Designing a minibinder against a bacterial glutathione peroxidase

A phenylalanine sits in the middle of a greasy helical patch on this bacterial glutathione peroxidase, with leucines, methionines and a tryptophan nearby and lysines toward the edges. That patch is the site for a 63-residue minibinder. Every structure and outcome here is computed, and none comes from a binding measurement.

The target sequence: MMSGVYDVSINNMEGRPIELSEYKGKVLLIVNVASRCGYTPQYKGLQALHEKYESKGLCILAFPCNDFADQEPGSEQEIREFCDSKYGVKFYVFAKIKIRGSSPHPLYGYLEALQFPVMRAEGVKAKLFQGFANMMFWLKVGRSPGVGEVQWNFHKFIISQEGEVKGHFASDCDPFNSKIITCIEQELGK

The starting binder: MFKFFDFSGLDKSELKELMDKMKKYMRDMMEEALKNASGDEKDEIYEDFEEFEEFLMDFFKKQ

Predicted starting complex, target first:
Amino acid sequence: MMSGVYDVSINNMEGRPIELSEYKGKVLLIVNVASRCGYTPQYKGLQALHEKYESKGLCILAFPCNDFADQEPGSEQEIREFCDSKYGVKFYVFAKIKIRGSSPHPLYGYLEALQFPVMRAEGVKAKLFQGFANMMFWLKVGRSPGVGEVQWNFHKFIISQEGEVKGHFASDCDPFNSKIITCIEQELGK
Amino acid sequence: MFKFFDFSGLDKSELKELMDKMKKYMRDMMEEALKNASGDEKDEIYEDFEEFEEFLMDFFKKQ
């Protein structure tokens, strides 16, 4: 049984284990990513967050995942090349993981088990994408999403300097959405 | 019914039916949004729907 986020081991792109406890004291932004998604341009915003807040203690941890519409089919090598060449990514990108299905990665098993409420962007456009994401989830999983479940690519979790989940943001929350920025700055200002 | 967790098995008629359901969802949402909108707000709503239509077209091209 997992008792906290720091009890989790993750694999870097080379498949070598890294303990999340190595990031104690940092504010973490954990995001599931894909290279062939309409939201893939969010890599630009994520890189900008890294540039703005990394020296202040923000650490972005990106996890490629193919579970949502098969939008990350490539090998780790192909994913690394895409991130470097297209978006100049300087934050941490890890080995591909599973979130949906019978064997989810323990990190996402822990995060989803908390049932942390998902925050969404405002407006008509956000509601349209919410409806799309809910429909796709239902078609693929056979049920509505539960509280706190990752529904699509580019969901973000904010973790405090002490390892506590402080925010969960849906795909439609762009990295510089005011809800995300407020959460990051509140946790960094502790 | 669509194949569980696998988009690769959808035939053309299943994909078309899914697209038609999405178009109806969009139309219903557009009608609801426009009920309470001013002239300028209507223009923004139409732009949002056009953007979303482009998103859907791109998504389903790959299916």
């Amino acid at each position: 049984m997992m008792s906290g986020v720091y009890d989790v081991s993750i694999n870097n792109m080379e498949g070598r284990p890294i303990e999340l406890s190595e990031y104690k004291g940092k504010v973490l932004l954990i995001v599931n990513v894909a290279s062939r998604c309409g939201y893939t341009p969010q890599y630009k915003g994520l890189q900008a967050l890294h540039e703005k807040y990394e020296s202040k203690g923000l650490c972005i941890l990106a996890f490629p995942c193919n579970d949502f519409a098969d939008q990350e089919p490539g090998s780790e090598q192909e994913i690394r090349e895409f991130c470097d060449s297209k978006y100049g990514v300087k934050f941490y990108v890890f080995a591909k993981i599973k979130i949906r299905g019978s064997s989810p990665h323990p990190l996402y098993g822990y995060l989803e088990a908390l049932q942390f409420p998902v925050m969404r962007a405002e407006g008509v456009k956000a509601k349209l994408f919410q409806g799309f994401a809910n429909m796709m989830f239902w078609l693929k999983v056979g049920r509505s999403p539960g509280v706190g479940e990752v529904q699509w690519n580019f969901h973000k979790f904010i973790i405090s300097q002490e390892g506590e989940v402080k925010g969960h943001f849906a795909s439609d929350c762009d990295p510089f959405n005011s809800k995300i920025i407020t959460c990051i700055e509140q946790e960094l200002g502790k | 019914m669509f194949k569980f967790f696998d988009f690769s098995g959808l035939d053309k008629s299943e994909l078309k039916e899914l697209m038609d359901k999405m178009k109806k969802y969009m139309r219903d949402m557009m009608e609801e949004a426009l009920k309470n909108a001013s002239g300028d707000e209507k223009d923004e709503i139409y732009e949002d729907f056009e953007e979303f239509e482009e998103f859907l077209m791109d998504f389903f091209k790959k299916q």

The binder is an N-terminal loop followed by two helices. At the start, its Met22, Phe52, Phe55, Leu56 and Phe59 surround target Phe132, while Phe4 and Phe5 lie against target Lys140 and Val141. Each round changes the current lead, the best design so far, and is compared with it.

Round 1. p.Ala33Met + p.Glu51Arg + p.Phe59His ranks lower, with no reliable pose. Binder Ala33 only grazed target Val124, but Glu51 formed a salt bridge with target Lys125, and Phe59 nestled among target Ala69, Phe132, Met136 and Trp152. Arginine may repel the lysine, and histidine is a polar substitute in an oily spot.

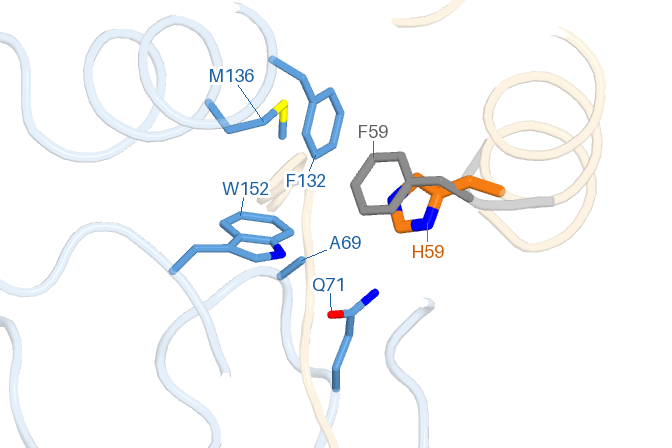
p.Phe59His laid onto the earlier pose, with the old side chain gray, the new one orange, and target residues including Phe132, Met136 and Trp152 blue. Here and below, any dashes link polar atoms that lie close in one sampled model; the text goes by what most predictions agree on, which may be fewer bonds.

Round 2. p.Tyr25Trp is predicted to be tolerated, leaving the rank about level. On the binder's first helix, Tyr25 hydrogen-bonded to the backbone of target Lys127 and lay over Gly131. Tryptophan loses that bond but touches target Leu128, Gly131 and Met135, so broader packing may compensate. The lead keeps tyrosine.

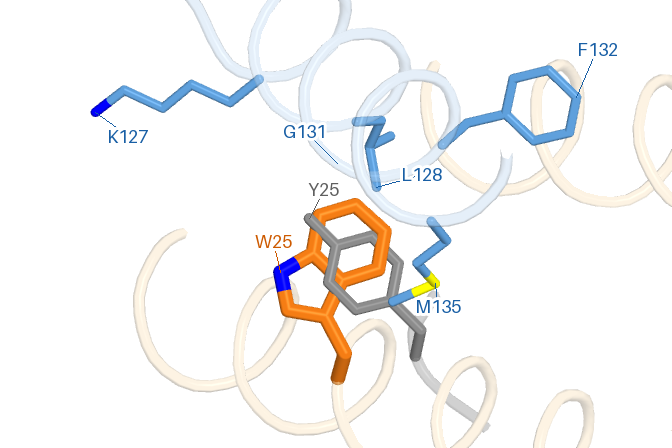
p.Tyr25Trp beside target Lys127, Leu128, Gly131 and Met135.

Round 3. p.Tyr25Glu + p.Leu56Ala is disfavored by the calculation, which cannot place the binder with confidence. Glutamate offers no ring to cover target Gly131, and alanine probably falls short of target Phe132, which Leu56 reached. Either loss could be responsible.

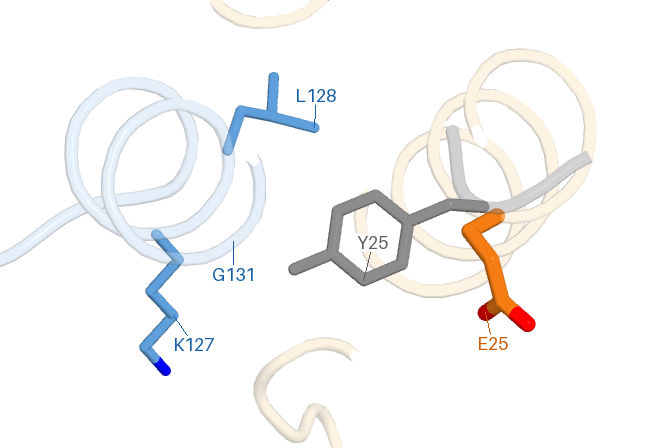
p.Tyr25Glu with target Lys127, Leu128 and Gly131.

Round 4. With p.Phe4Ile + p.Phe49Asn + p.Glu51Ala, predicted binding is weaker and the pose uncertain. The binder gives up its Phe4 ring against target Lys140 and Val141, along with the salt bridge to Lys125. Polar asparagine also seems a poor partner for target Val124 and Leu128, which Phe49 covered.

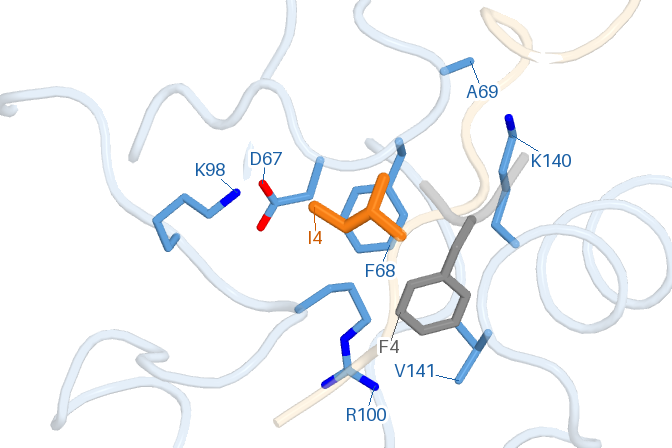
p.Phe4Ile laid onto the earlier pose, near target Ala69, Lys140 and Val141.

Round 5. p.Phe5Pro + p.Glu14Lys ranks higher and becomes the current lead. The pose shifts: where Phe5 met target Lys140 and Val141, Pro5 rests on Gly131 and makes a backbone hydrogen bond to Asn134. Binder Phe2 gains target Lys127, and Phe4 gains Arg120 and Gln130. Binder Asp6 also escapes the like charge of target Asp70. Position 14 has no stable contact before or after, but neither replacement can be credited alone.

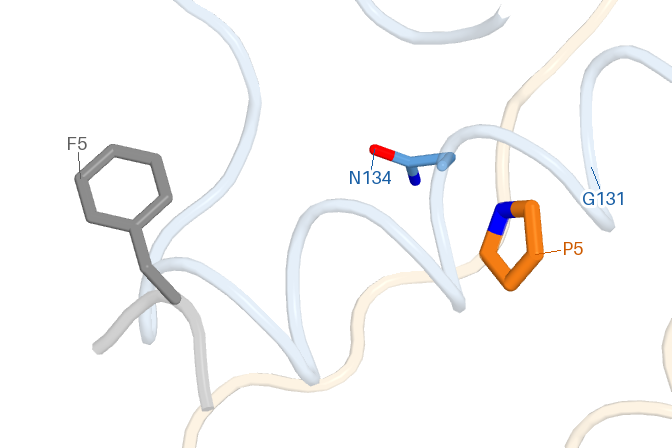
p.Phe5Pro by target Gly131 and Asn134, with the old binder laid onto the new pose.

Round 6. p.Phe7Lys + p.Lys12Leu + p.Phe55Ile is predicted to be severely damaging, and no dependable pose emerges. Binder Phe7 lay against target Met135 and Trp138, Lys12 touched Trp138 and hydrogen-bonded to the Leu139 backbone, and Phe55 met Phe132. Removing two rings and a side-chain hydrogen-bond donor together plausibly loosens both loop and helices.

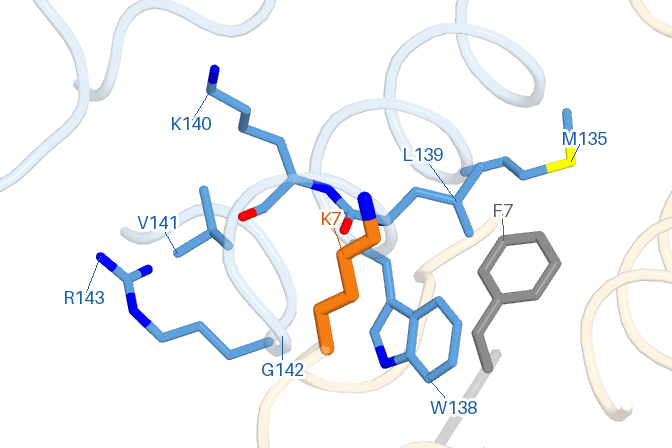
p.Phe7Lys laid onto the earlier pose, near target Met135, Trp138 and Leu139.

Round 7. The calculation disfavors p.Met26Leu. Leucine makes fuller contact with target Leu128 than methionine did, and binder Phe52 and Phe55 gain target Phe129. However, binder Pro5 and Met22 lose target Gly131, and Phe60 loses Met136. The branched side chain may improve its own fit at its neighbors' expense.

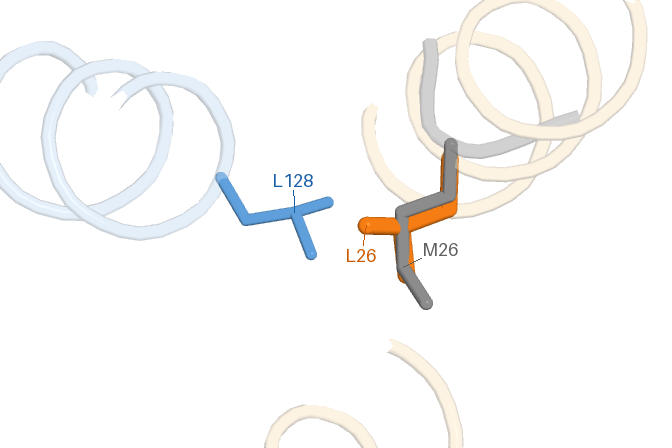
p.Met26Leu next to target Leu128.

Round 8. p.Pro5Gln leaves predicted binding essentially unchanged. The pose shifts again, and glutamine merely brushes target Lys140 in place of proline's contacts with Gly131 and Asn134. Binder Phe2 and Phe4 lose their round 5 gains, while Phe7 and Leu10 find target Leu139. The loop appears to have comparable alternative arrangements, and the lead keeps proline.

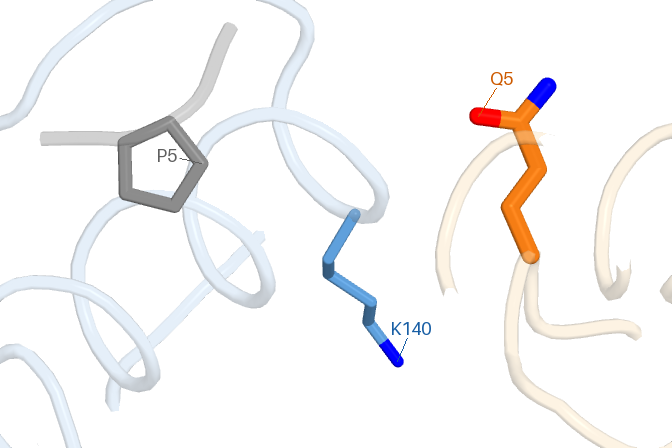
p.Pro5Gln near target Lys140, with the old binder laid onto the new pose.

Round 9. p.Leu10Val is predicted to be advantageous and is carried forward. Both side chains touch target Trp138 from the binder's loop. Elsewhere, binder Met22 gains target Phe132 and Phe59 gains Met135, while the Asp48 salt bridge to target Lys125 and the Phe60 contact with Met136 disappear. The smaller valine may let the helices settle differently, though the contacts give no clear explanation.

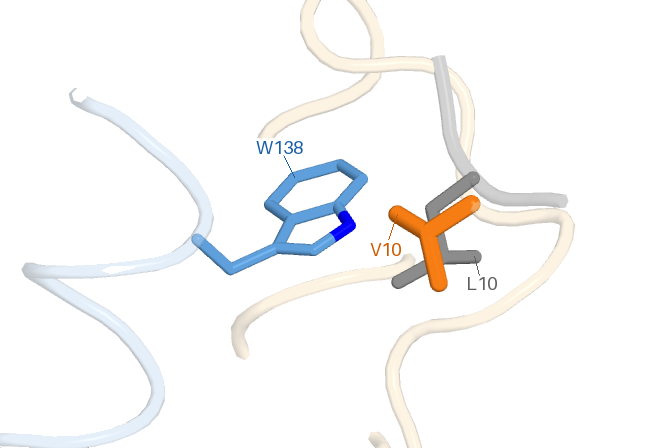
p.Leu10Val against target Trp138.

Round 10. Predicted binding is much weaker with p.Glu51Lys + p.Phe55His, and the binder's placement is unresolved. Lysine turns the salt bridge with target Lys125 into a likely repulsion, while histidine brings polarity to where Phe55 met target Phe129 and Phe132. Both changes on the second helix could contribute.

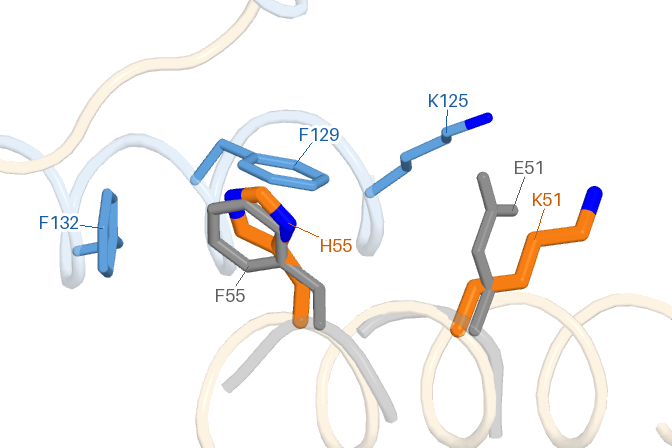
p.Glu51Lys + p.Phe55His laid onto the earlier pose, with target Lys125, Phe129 and Phe132.

Round 11. p.Glu17Ile + p.Met22Tyr + p.Phe59Val ranks below the current lead. Position 17 stays clear of the target. Tyr22 retains methionine's contacts with target Gly131, Phe132 and Met135 and adds a hydrogen bond to the Leu128 backbone. Val59 keeps target Phe132 but loses Met135 and Met136, so reduced coverage is one possible cause.

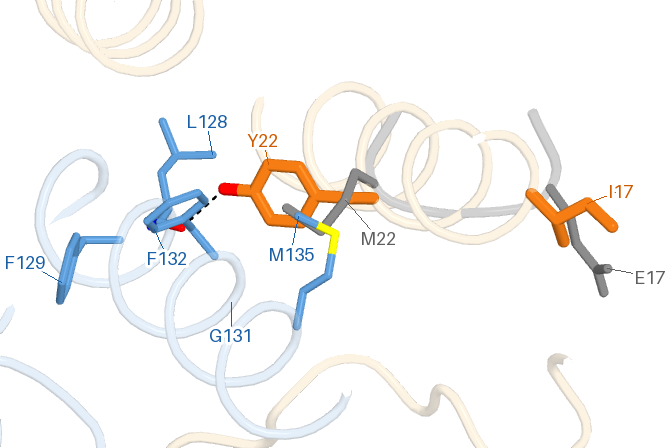
p.Glu17Ile + p.Met22Tyr, with target Leu128, Gly131, Phe132 and Met135.

Round 12. p.Lys12Met + p.Leu18Lys weakens predicted binding. Both positions on the binder's first helix now touch only target Leu139. Position 12 loses target Trp138 and its hydrogen bond to the Leu139 backbone, and position 18 loses Met135 and Trp138. Thinner packing around the tryptophan may matter, although binder Ser8 now reaches it.

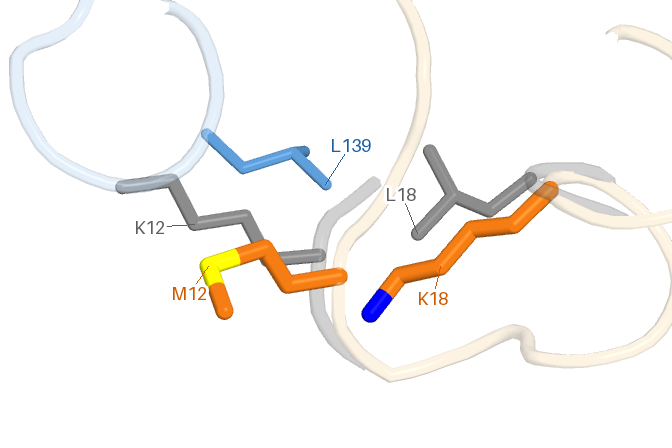
p.Lys12Met + p.Leu18Lys by target Leu139, with the old binder laid onto the new pose.

Round 13. p.Lys12Trp + p.Phe49Leu + p.Phe52Ile ranks far lower, without a trustworthy pose. Binder Phe49 and Phe52 together spanned target Val124, Leu128 and Phe132, and smaller aliphatic side chains may leave gaps there. Bulky tryptophan could also disrupt the fit of position 12 at target Trp138 and Leu139.

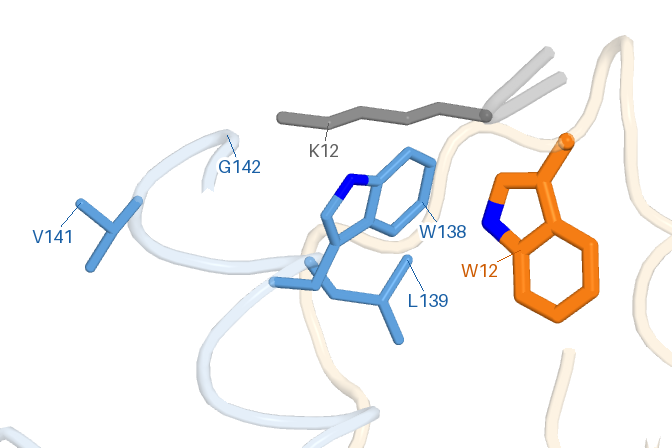
p.Lys12Trp laid onto the earlier pose, near target Trp138 and Leu139.

Round 14. For p.Leu34Lys, the calculation shows little preference either way. Neither side chain makes lasting contact with the target, which probably explains why a charge is tolerated at this spot on the first helix. Leucine stays in the lead.

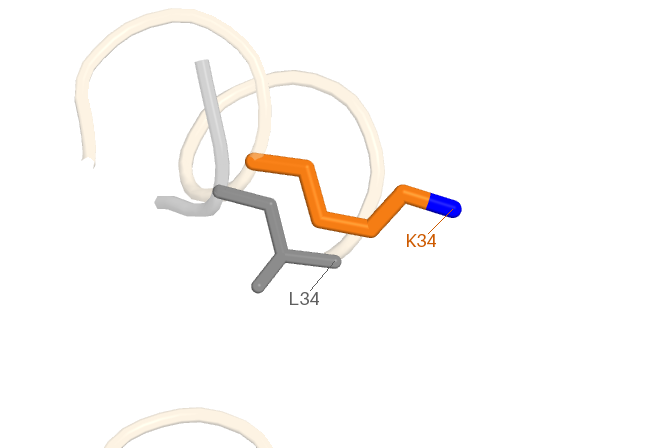
p.Leu34Lys, with no target residue close enough to be drawn.

Round 15. p.Phe7Leu + p.Leu18Gly + p.Lys21Arg is favored by the calculation and takes over as the current lead. In a shifted pose, position 7 moves from target Met135 and Trp138 to Met136, Leu139 and Lys140. Gly18 only skims the surface that leucine covered, while Arg21 reaches target Trp138, which Lys21 did not. Binder Phe4 and Pro5 lose their round 5 packing, but Phe2 meets target Gly38, and Lys3 hydrogen-bonds to the backbones of Arg36 and Asp70. Glycine may make room for this rearrangement, though the three effects cannot be separated.

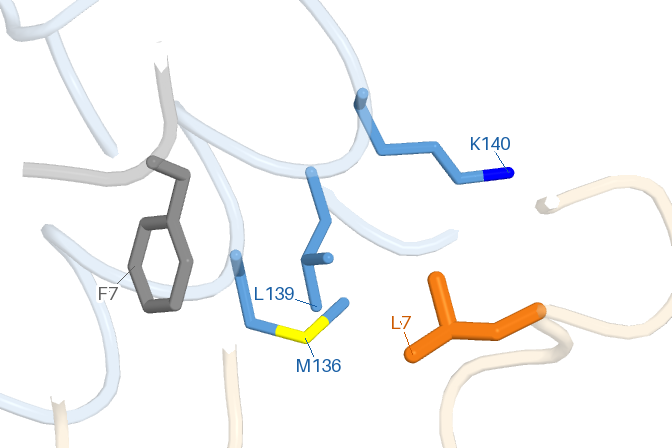
p.Phe7Leu with target Met136, Leu139 and Lys140, the old binder laid onto the new pose.

Round 16. p.Met22Tyr, on its own, makes predicted binding much weaker. As in round 11, tyrosine keeps target Gly131, Phe132 and Met135 and adds a hydrogen bond to the Leu128 backbone. Binder Leu15 gains target Leu139, but Lys3 loses its packing with Gln71 and Leu7 with Lys140. These modest changes hardly explain the size of the drop, but the rigid ring may fit less well than flexible methionine.

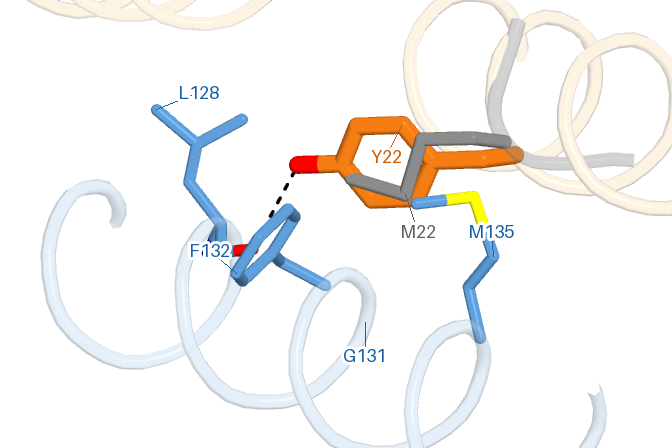
p.Met22Tyr among target Leu128, Gly131, Phe132 and Met135.

The best design overall comes from round 15 and carries p.Phe5Pro + p.Phe7Leu + p.Leu10Val + p.Glu14Lys + p.Leu18Gly + p.Lys21Arg. It ranks far above the start, with a confidently predicted interface.

The final binder: MFKFPDLSGVDKSKLKEGMDRMKKYMRDMMEEALKNASGDEKDEIYEDFEEFEEFLMDFFKKQ

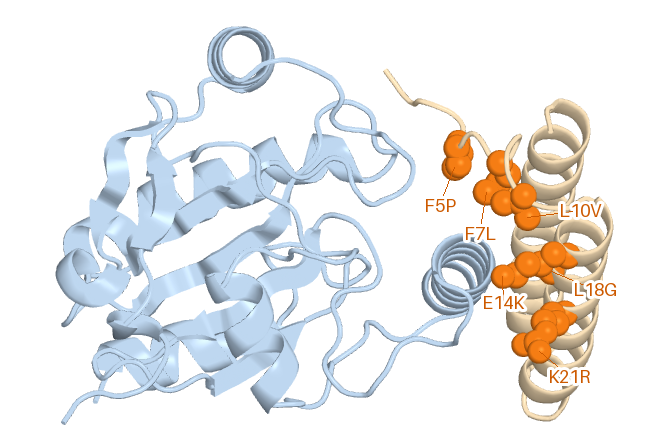
The final complex, with the target pale blue, the binder pale orange and the side chains that differ from the start as orange spheres.

The predictions favor a broad hydrophobic face over target Leu128 and Phe132, supplied by binder Phe49, Phe52, Phe55, Leu56 and Phe59. Designs that shrink these or make them polar all rank lower, though always with other replacements present. On the first helix, methionine is preferred to tyrosine at position 22 and to leucine at 26. An aromatic ring, tyrosine or tryptophan, suits position 25 over target Gly131.

The favored changes lie in the binder's loop and the early part of its first helix. In the final model, Lys3 bonds to the target backbone at Arg36 and Asp70, compact Pro5 and hydrophobic Leu7 meet target Met136, and the long side chains of Lys14, Glu17 and Arg21 gather around target Trp138.

The calculation argues for caution over positive charge at binder position 51, near target Lys125, although that change is never tested alone and the salt bridge is absent from the final model. It also argues against trusting a single added contact: Leu26 and Tyr22 each gain one and still rank lower.